User: The target is the Hpt domain-containing protein from Clostridium scindens.

Target sequence: MSVQEFYESIGVNYTDVLRRLGSEKFIEKYLKKMLDDGNYDILRQAVEKGDFPEAFRASHTLKGICLNLGLSTLSESSSMLTEELRDDPDGKKVRELFAKVEDDYKNITEGIRNILL

Starting binder sequence: LWRRIRRMNRRQLRRLLRRLLRRLGRAARPIRRFYEESRRNGRSEREALQDAIYFAIFVLNSDEEAAQ

Backbone model:
């Protein structure tokens, strides 16, 4: 699967991402880095433990990375989770929003692996 | 550093972003473009700075190729 096909699969115009990030080589490098990034695992464990201040930090970081890489599905779900975690989070809603983040993360990382194969 | 970014005012965030961009070399350009686009699209300066900083740190934490 090409990088362009990956972005199309998540509804993103690849020409816009390429213009902003400068080269396909740069894009591929940092998409690959997403597979090694620890913020998702930190977020998952923090939600599991009920450590919502730590979950907020990880979710906010993940959102920022996804926005920059044009990973619109995951940036949207992580943004919703970030806002719930910001002030006085409701544990049931946090788990519901995290489930969306988890689904988007699995879809994104599967797509990235298909580029690299 | 992550907890501190949440508490920084806009002046501190601008200083941090400038410092990170100096370390990034050629990788700084995409991050400046992202920040500028965010502001043109009506996002607050604070949000645009924080998101750019998070990505800059993500890039700096990658391998040596990002620093070249």
């Amino acid at each position: 699967m090409s990088v362009q096909e990956f972005y199309e699969s998540i509804g993103v115009n690849y020409t816009d991402v390429l213009r902003r990030l400068g080269s396909e080589k740069f894009i591929e490098k940092y998409l690959k880095k997403m597979l090694d990034d620890g913020n998702y695992d930190i977020l998952r464990q923090a939600v599991e433990k009920g450590d919502f201040p730590e979950a907020f930090r990880a979710s906010h970081t993940l959102k920022g990375i996804c926005l920059n890489l044009g990973l619109s599905t995951l940036s949207e779900s992580s943004s919703m989770l970030t806002e719930e975690l910001r002030d006085d989070p409701d544990g049931k809603k946090v788990r519901e929003l995290f489930a969306k983040v988890e689904d988007d993360y699995k879809n994104i990382t599967e797509g990235i692996r298909n580029i690299l194969l | 550093l992550w907890r501190r970014i949440r508490r920084m005012n806009r002046r501190q965030l601008r200083r941090l972003l400038r410092r990170l961009l100096r370390r990034l070399g050629r990788a700084a350009r995409p991050i400046r473009r992202f920040y500028e686009e965010s502001r043109r699209n009506g996002r607050s300066e604070r949000e645009a700075l924080q998101d750019a900083i998070y990505f800059a740190i993500f890039v700096l934490n990658s391998d040596e190729e990002a620093a070249q």

Model: All the structures and outcomes discussed here are computed predictions, plausible but unconfirmed by measurement.

User: Does changing the binder's Arg26 to Glu make it a better or a worse binder?

Model: Neither; predicted binding stays comparable. Position 26, in helix 3, has no lasting contact with the target whichever charge it carries. A salt bridge appears elsewhere, between binder Glu65 and target Lys33, without evident benefit. The starting design remains the current lead.

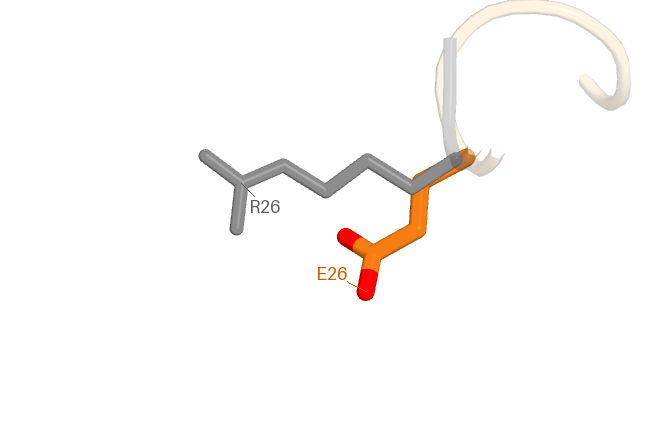
Arg26 to Glu, with the old side chain in gray and the new in orange; target residues, blue in these close-ups, are too distant to appear here. These views use one predicted model apiece and draw its polar contacts as dashes; the description keeps to bonds found in a majority of the models.

User: Claim: the Arg3 to Glu variant binds better than the current lead. Agree or disagree?

Model: Disagree; it is modelled as about equal. Arg3, in helix 1, makes no steady contact, and Glu only grazes target Arg57. Binder Glu47 also comes near the similarly charged target Glu83. The substitution is not kept.

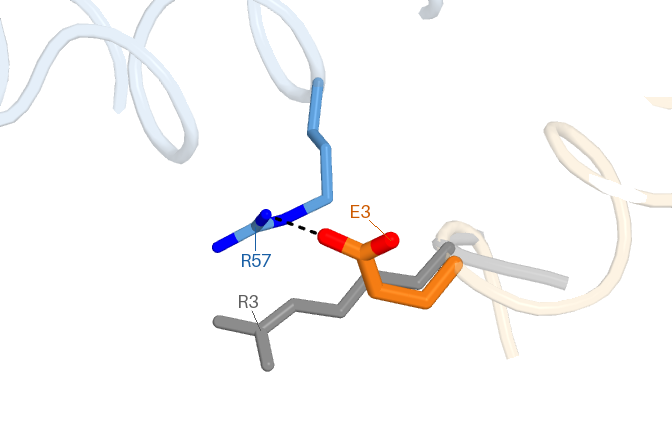
Arg3 to Glu, with target Arg57.

User: Is Phe34 to Ala together with Asp51 to Tyr bad news for binding?

Model: No, it is very good news: predicted binding is far better, and this variant becomes the current lead. In helix 3, Phe34 lies against target Arg20, Leu67 and Asn68, whereas Ala reaches only Arg20. In helix 4, Tyr51 trades the aspartate's salt bridge with target Lys63 for a hydrogen bond. It also settles against target His60 and Lys63, while retaining the contacts with Gly64 and Leu67 and the backbone hydrogen bond to Asn68.

Nearby, binder Phe55 exchanges target Ile65 for Leu21, and binder Phe58 gains target Leu69. A broad ring may cover the surface around the tiny Gly64 better than Asp does, but neither substitution can be credited alone.

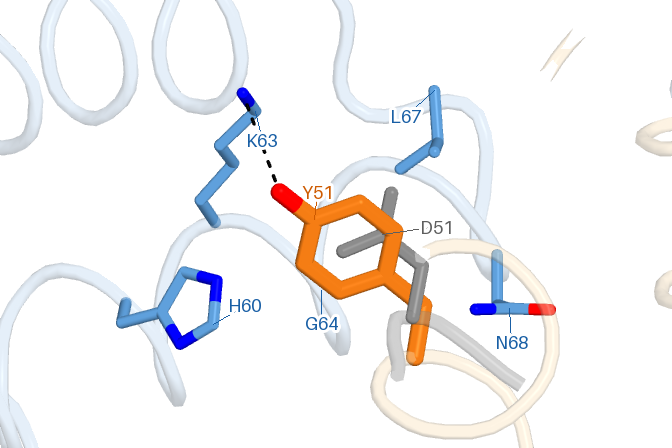
Asp51 to Tyr, with target His60, Lys63, Gly64, Leu67 and Asn68.

User: Is the Leu1 to Met variant a poorer binder than the current lead?

Model: No, it is predicted to be a better one, and Met1 is carried forward. Neither side chain at this terminal loop position holds a contact with the target, so the contacts do not explain the gain.

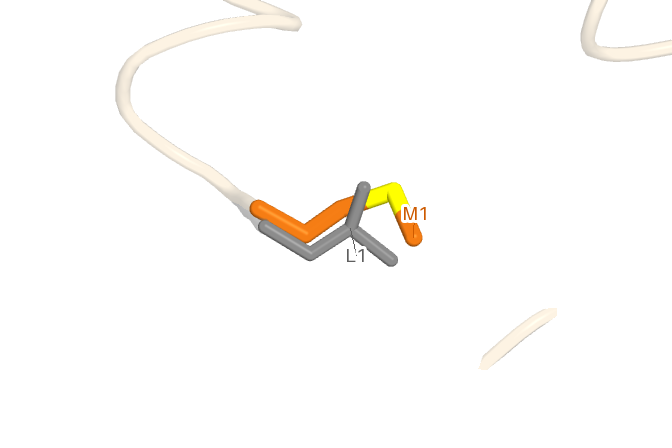
Leu1 to Met, with no target residue near enough to draw.

User: Does Ala34 to Tyr improve or weaken the binder?

Model: Neither; computed binding is comparable, so Ala34 stays. Tyr touches target Leu67 and Asn68 instead of Arg20, and binder Phe55 shifts from target Leu21 back to Ile65. This helix 3 site seems to accommodate both small and large side chains.

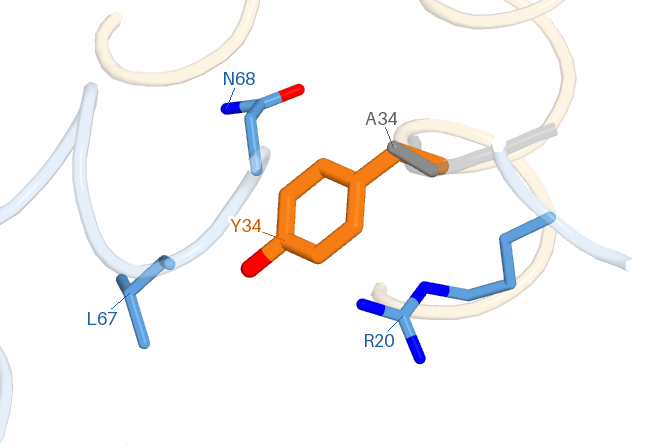
Ala34 to Tyr, with target Arg20, Leu67 and Asn68.

User: Claim: Ile31 to Ala improves on the current lead. Agree or disagree?

Model: Disagree; it is predicted to bind far worse and is dropped. Neither residue engages the target steadily, yet its helix 3 neighbours suffer: Pro30 loses target Phe26, Arg33 loses its hydrogen bond to the backbone of target Arg20, and Ala34 parts from that arginine. Binder Phe55 gains target Tyr30. Ile31 probably supplies internal bulk that holds the helix in position.

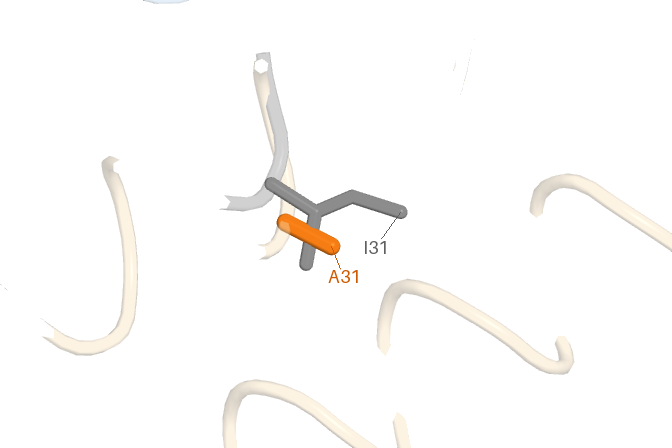
Ile31 to Ala, with no target residue in drawing range.

User: Is Trp2 to Gln bad news for binding?

Model: No, the prediction is good news, and Gln2 joins the current lead. The helix 1 tryptophan merely brushes target Arg57. Gln rests against target Arg57 and Thr61 and forms hydrogen bonds with Asn39 and Thr61. A slender amide, able to donate and accept hydrogen bonds, appears to suit this polar patch better than a bulky ring.

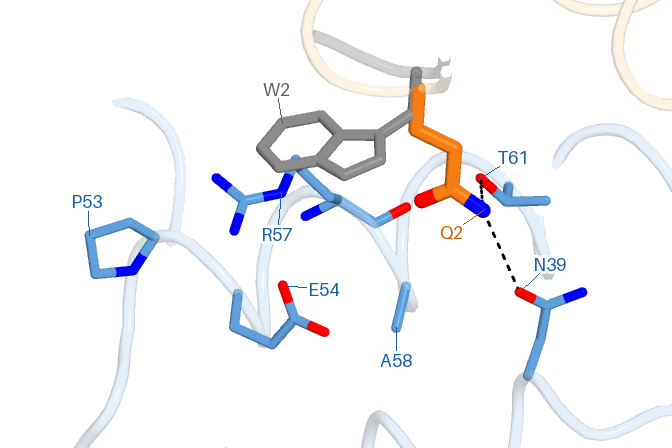
Trp2 to Gln, with target residues including Asn39, Arg57 and Thr61.

User: Does combining Glu37 to Gln with Glu65 to Ser give a poorer binder?

Model: Yes, it is expected to bind more weakly, and neither is kept. In helix 3, Gln37 still touches target Arg20, but a hydrogen bond replaces the glutamate's salt bridge. In helix 4, Glu65 has no steady partner and Ser only skims target Lys33. Losing the charge pair is a plausible cause, though this trial cannot separate the substitutions.

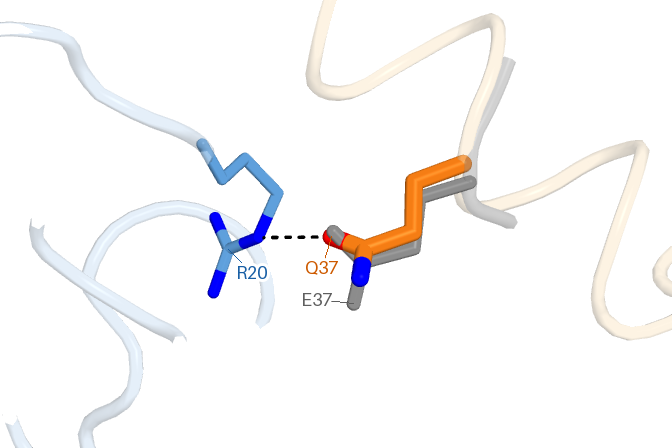
Glu37 to Gln, with target Arg20.

User: Do Arg3 to Tyr and Val59 to Ile together make a better or a worse binder?

Model: Neither; modelled binding stays comparable, and the current lead stands. Arg3 now lies against target Arg57 despite their like charges. Tyr removes both that pairing and the contact, while binder Gln2 loses its hydrogen bonds to target Asn39 and Thr61. In helix 4, Ile59 meets target Tyr30 as Val does. Relief from repulsion may offset the lost bonds.

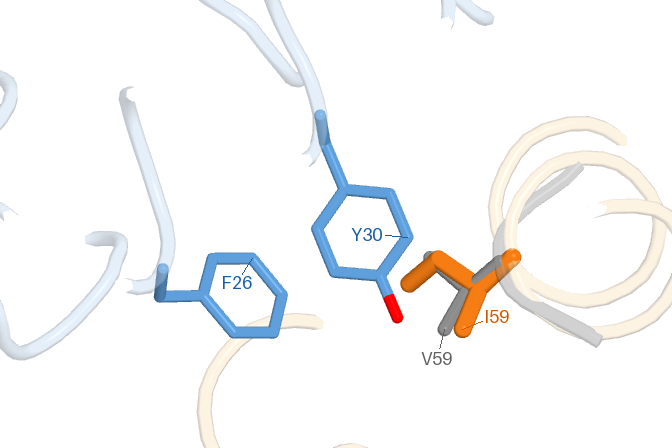
Val59 to Ile, with target Phe26 and Tyr30.

User: Claim: Glu47 to Asp plus Phe58 to Val beats the current lead. Agree or disagree?

Model: Disagree; predicted binding is far worse, and both helix 4 substitutions are discarded. Phe58 nestles among target Tyr30, Lys33, Met34, Asp37, Ile65 and Leu69, of which Val reaches only Ile65. Asp47 escapes the glutamate's proximity to target Glu83 but gives up its salt bridge to Arg86, only grazing that residue and His60. Binder Arg33 also loses its bond to the backbone of target Arg20. An underfilled pocket at position 58 is a likely cause, although Asp47 may contribute.

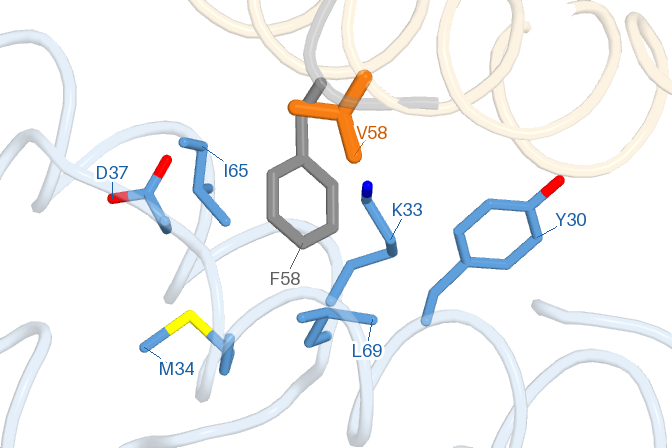
Phe58 to Val, with target Tyr30, Lys33, Met34, Asp37, Ile65 and Leu69.

User: Is Gln50 to Met along with Asp63 to Gly bad news for binding?

Model: No, it is predicted to be neither good nor bad, and the pair is not adopted. Both sit in helix 4. Met50 makes fuller contact with target His60 than Gln does, while Gly63 forfeits the aspartate's salt bridge to target Lys29 and hydrogen bond to Tyr30. The effects may cancel, or each may be small.

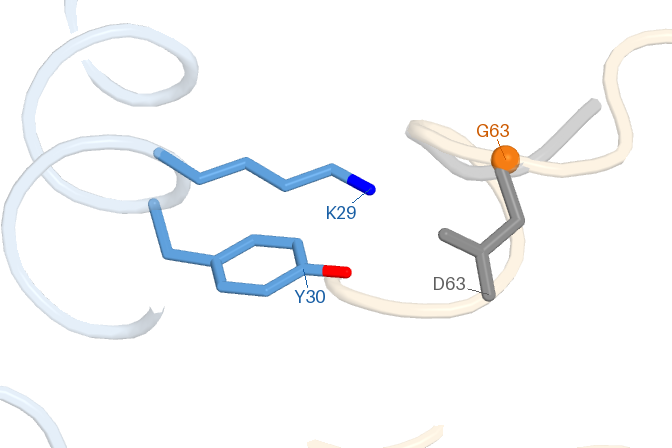
Asp63 to Gly, with target Lys29 and Tyr30.

User: Is the Leu24 to His variant a poorer binder?

Model: Yes, far poorer by prediction, so Leu24 stays. Neither side chain at this helix 2 position has a stable target contact, but the effects spread. Binder Gln2 loses target Arg57, Pro30 loses target Phe26, and Arg33 loses its bond to the backbone of target Arg20. New contacts from binder Ala34 to target Asn68 and binder Arg43 to target Leu67 do not compensate. The more polar histidine may disturb the binder's hydrophobic core.

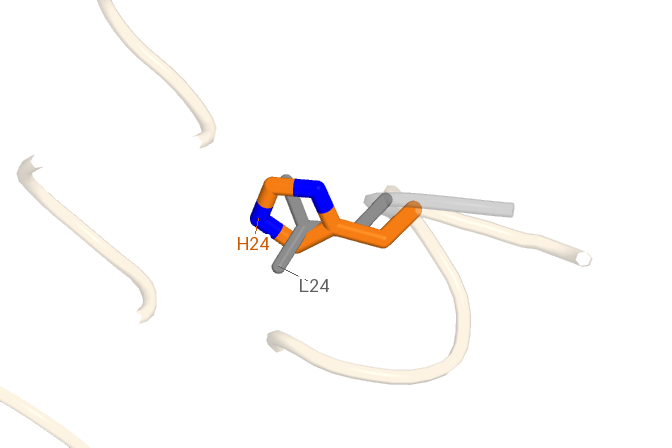
Leu24 to His, with no target residue close enough to show.

User: Does Arg3 to Lys with Glu37 to Asp make the binder better or worse?

Model: Neither; expected binding is comparable, and the current lead is unchanged. Lys3 still touches target Arg57, without the close approach of like charges. Asp37 keeps the salt bridge to target Arg20, lies against it and adds a bridge to Arg19. Elsewhere, binder Ala34 gains target Asn68 and binder Arg43 leaves target Lys63 for Leu67, while binder Tyr51 loses a hydrogen bond to target His60 and Phe55 loses target Phe26. Either acid seems acceptable at position 37.

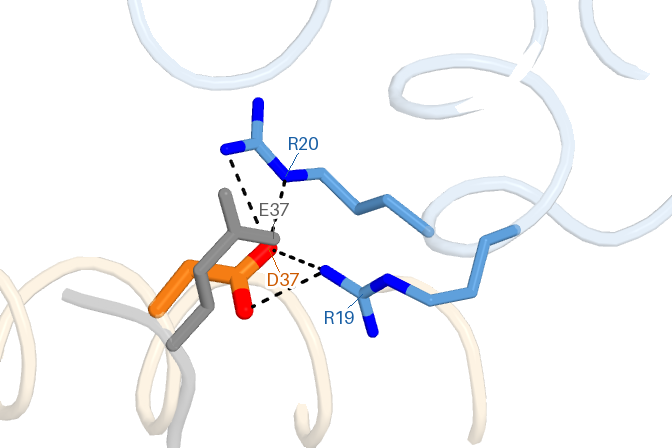
Glu37 to Asp, with target Arg19 and Arg20.

User: Claim: Phe58 to Gln gives a better binder. Agree or disagree?

Model: Disagree; it is computed to bind far worse and is set aside. No reliable bound arrangement emerges, so the glutamine's contacts cannot be described. A polar amide is presumably a poor replacement for a ring lying among target Tyr30, Met34, Ile65 and Leu69.

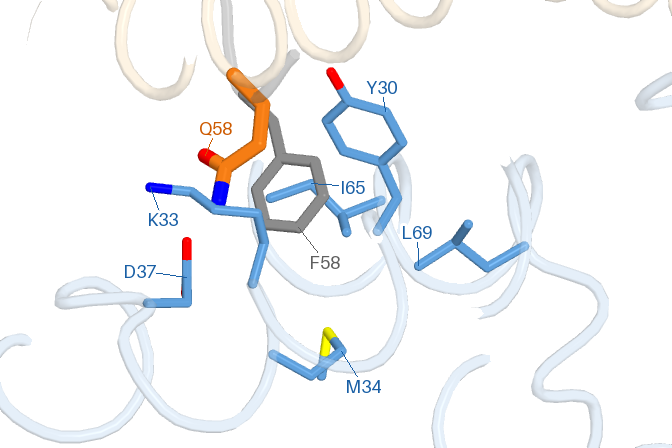
Phe58 to Gln, with target Tyr30, Lys33, Met34, Asp37, Ile65 and Leu69.

User: Is Phe58 to Ile bad news for binding?

Model: Yes, predicted binding falls sharply, and Phe58 stays. Again the binder cannot be placed on the target with confidence. Taken with Val and Gln, this suggests that hydrophobicity alone is insufficient, and that the pocket favors the reach and flat shape of an aromatic ring.

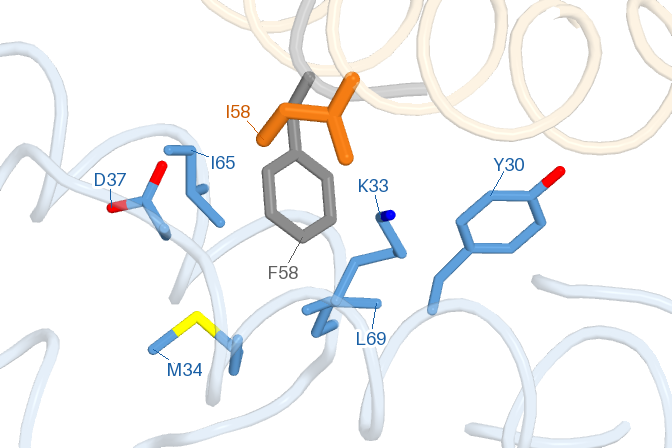
Phe58 to Ile, with target Tyr30, Lys33, Met34, Asp37, Ile65 and Leu69.

User: Is the Arg6 to Leu variant a poorer binder than the current lead?

Model: No, it is modelled as a better binder and becomes the current lead. Arg6, in helix 1, touches only target Phe56. Leu spans target Phe56, Arg57 and His60, and binder Gln50 also settles against His60. A compact nonpolar side chain probably fits those rings better, and it removes a positive charge near Arg57.

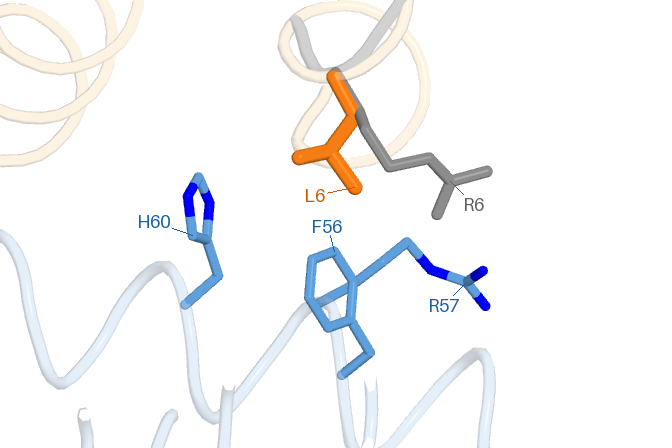
Arg6 to Leu, with target Phe56, Arg57 and His60.

User: Does Tyr54 to Gln turn this into a better or a worse binder?

Model: A worse one, by prediction, so Tyr54 is retained. This helix 4 tyrosine lies against target His60 and Thr61 and hydrogen-bonds to His60. Gln keeps those partners and adds a hydrogen bond to Thr61, against which binder Gln2 also comes to rest. The contacts alone do not explain the loss; perhaps the ring's broad, rigid surface matters more than an added bond.

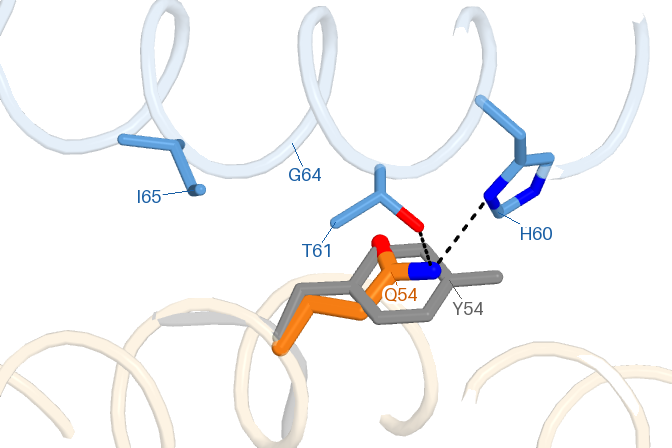
Tyr54 to Gln, with target His60, Thr61, Gly64 and Ile65.

User: Claim: Arg26 to Glu with Ala34 to Tyr binds better than the current lead. Agree or disagree?

Model: Disagree; predicted binding is about equal, and neither is kept. Position 26 still has no steady partner. Tyr34 retains the alanine's contact with target Arg20 and adds Leu67 and Asn68, while binder Phe55 again swaps target Leu21 for Ile65. The pair is as neutral as each substitution is separately.

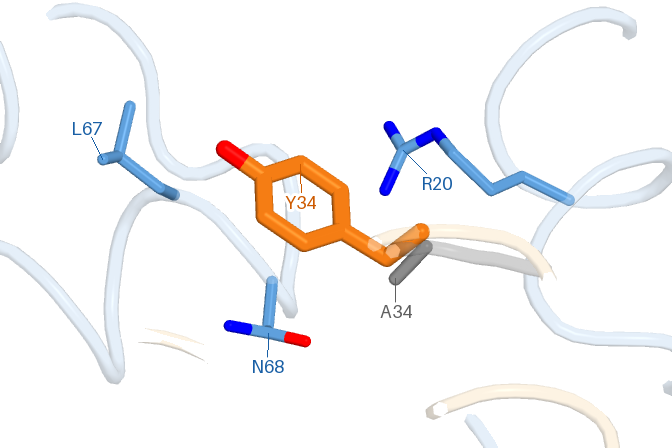
Ala34 to Tyr, with target Arg20, Leu67 and Asn68.

User: Which design is best overall?

Model: The one carrying Leu1 to Met, Trp2 to Gln, Arg6 to Leu, Phe34 to Ala and Asp51 to Tyr. It is predicted to bind far better than the start, with a confidently modelled interface.

Final sequence: MQRRILRMNRRQLRRLLRRLLRRLGRAARPIRRAYEESRRNGRSEREALQYAIYFAIFVLNSDEEAAQ

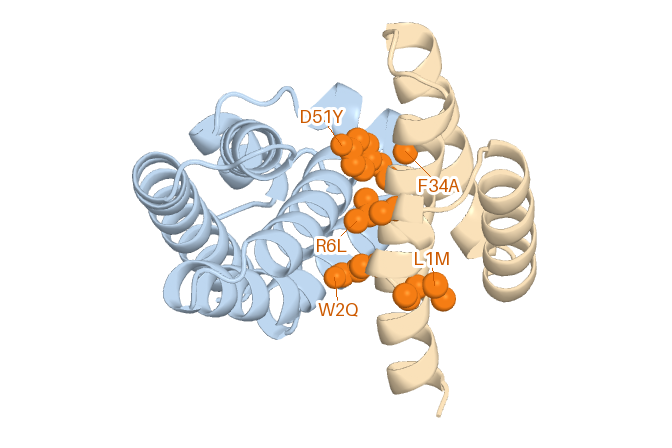
The final complex, with the target in pale blue, the binder in pale orange and side chains that differ from the start as orange spheres.

User: What does this target want from a binder?

Model: The predictions favor an aromatic face on binder helix 4. Phe58 fills the pocket around target Tyr30, Met34, Ile65 and Leu69, and Tyr54 covers target His60 and Thr61. Tyr51 lies along the target helix from His60 to Asn68, though its benefit is seen only together with Ala34. Phe55, never varied, meets target Leu21 and Phe26.

On binder helix 1, they favor a hydrogen-bonding amide at position 2, facing target Asn39 and Thr61, and a nonpolar leucine at 6, beside target Phe56. On helix 3, an acid at 37 appears preferable opposite target Arg20. Met1 is favored for no visible reason, while binder positions 3, 26 and 34 tolerate quite different side chains.

The predictions argue against replacing the rings at 54 and 58 with Gln, or the ring at 58 with a smaller branched side chain. They also argue against shrinking Ile31 or making Leu24 polar, since these binder residues probably support the interface from within the fold.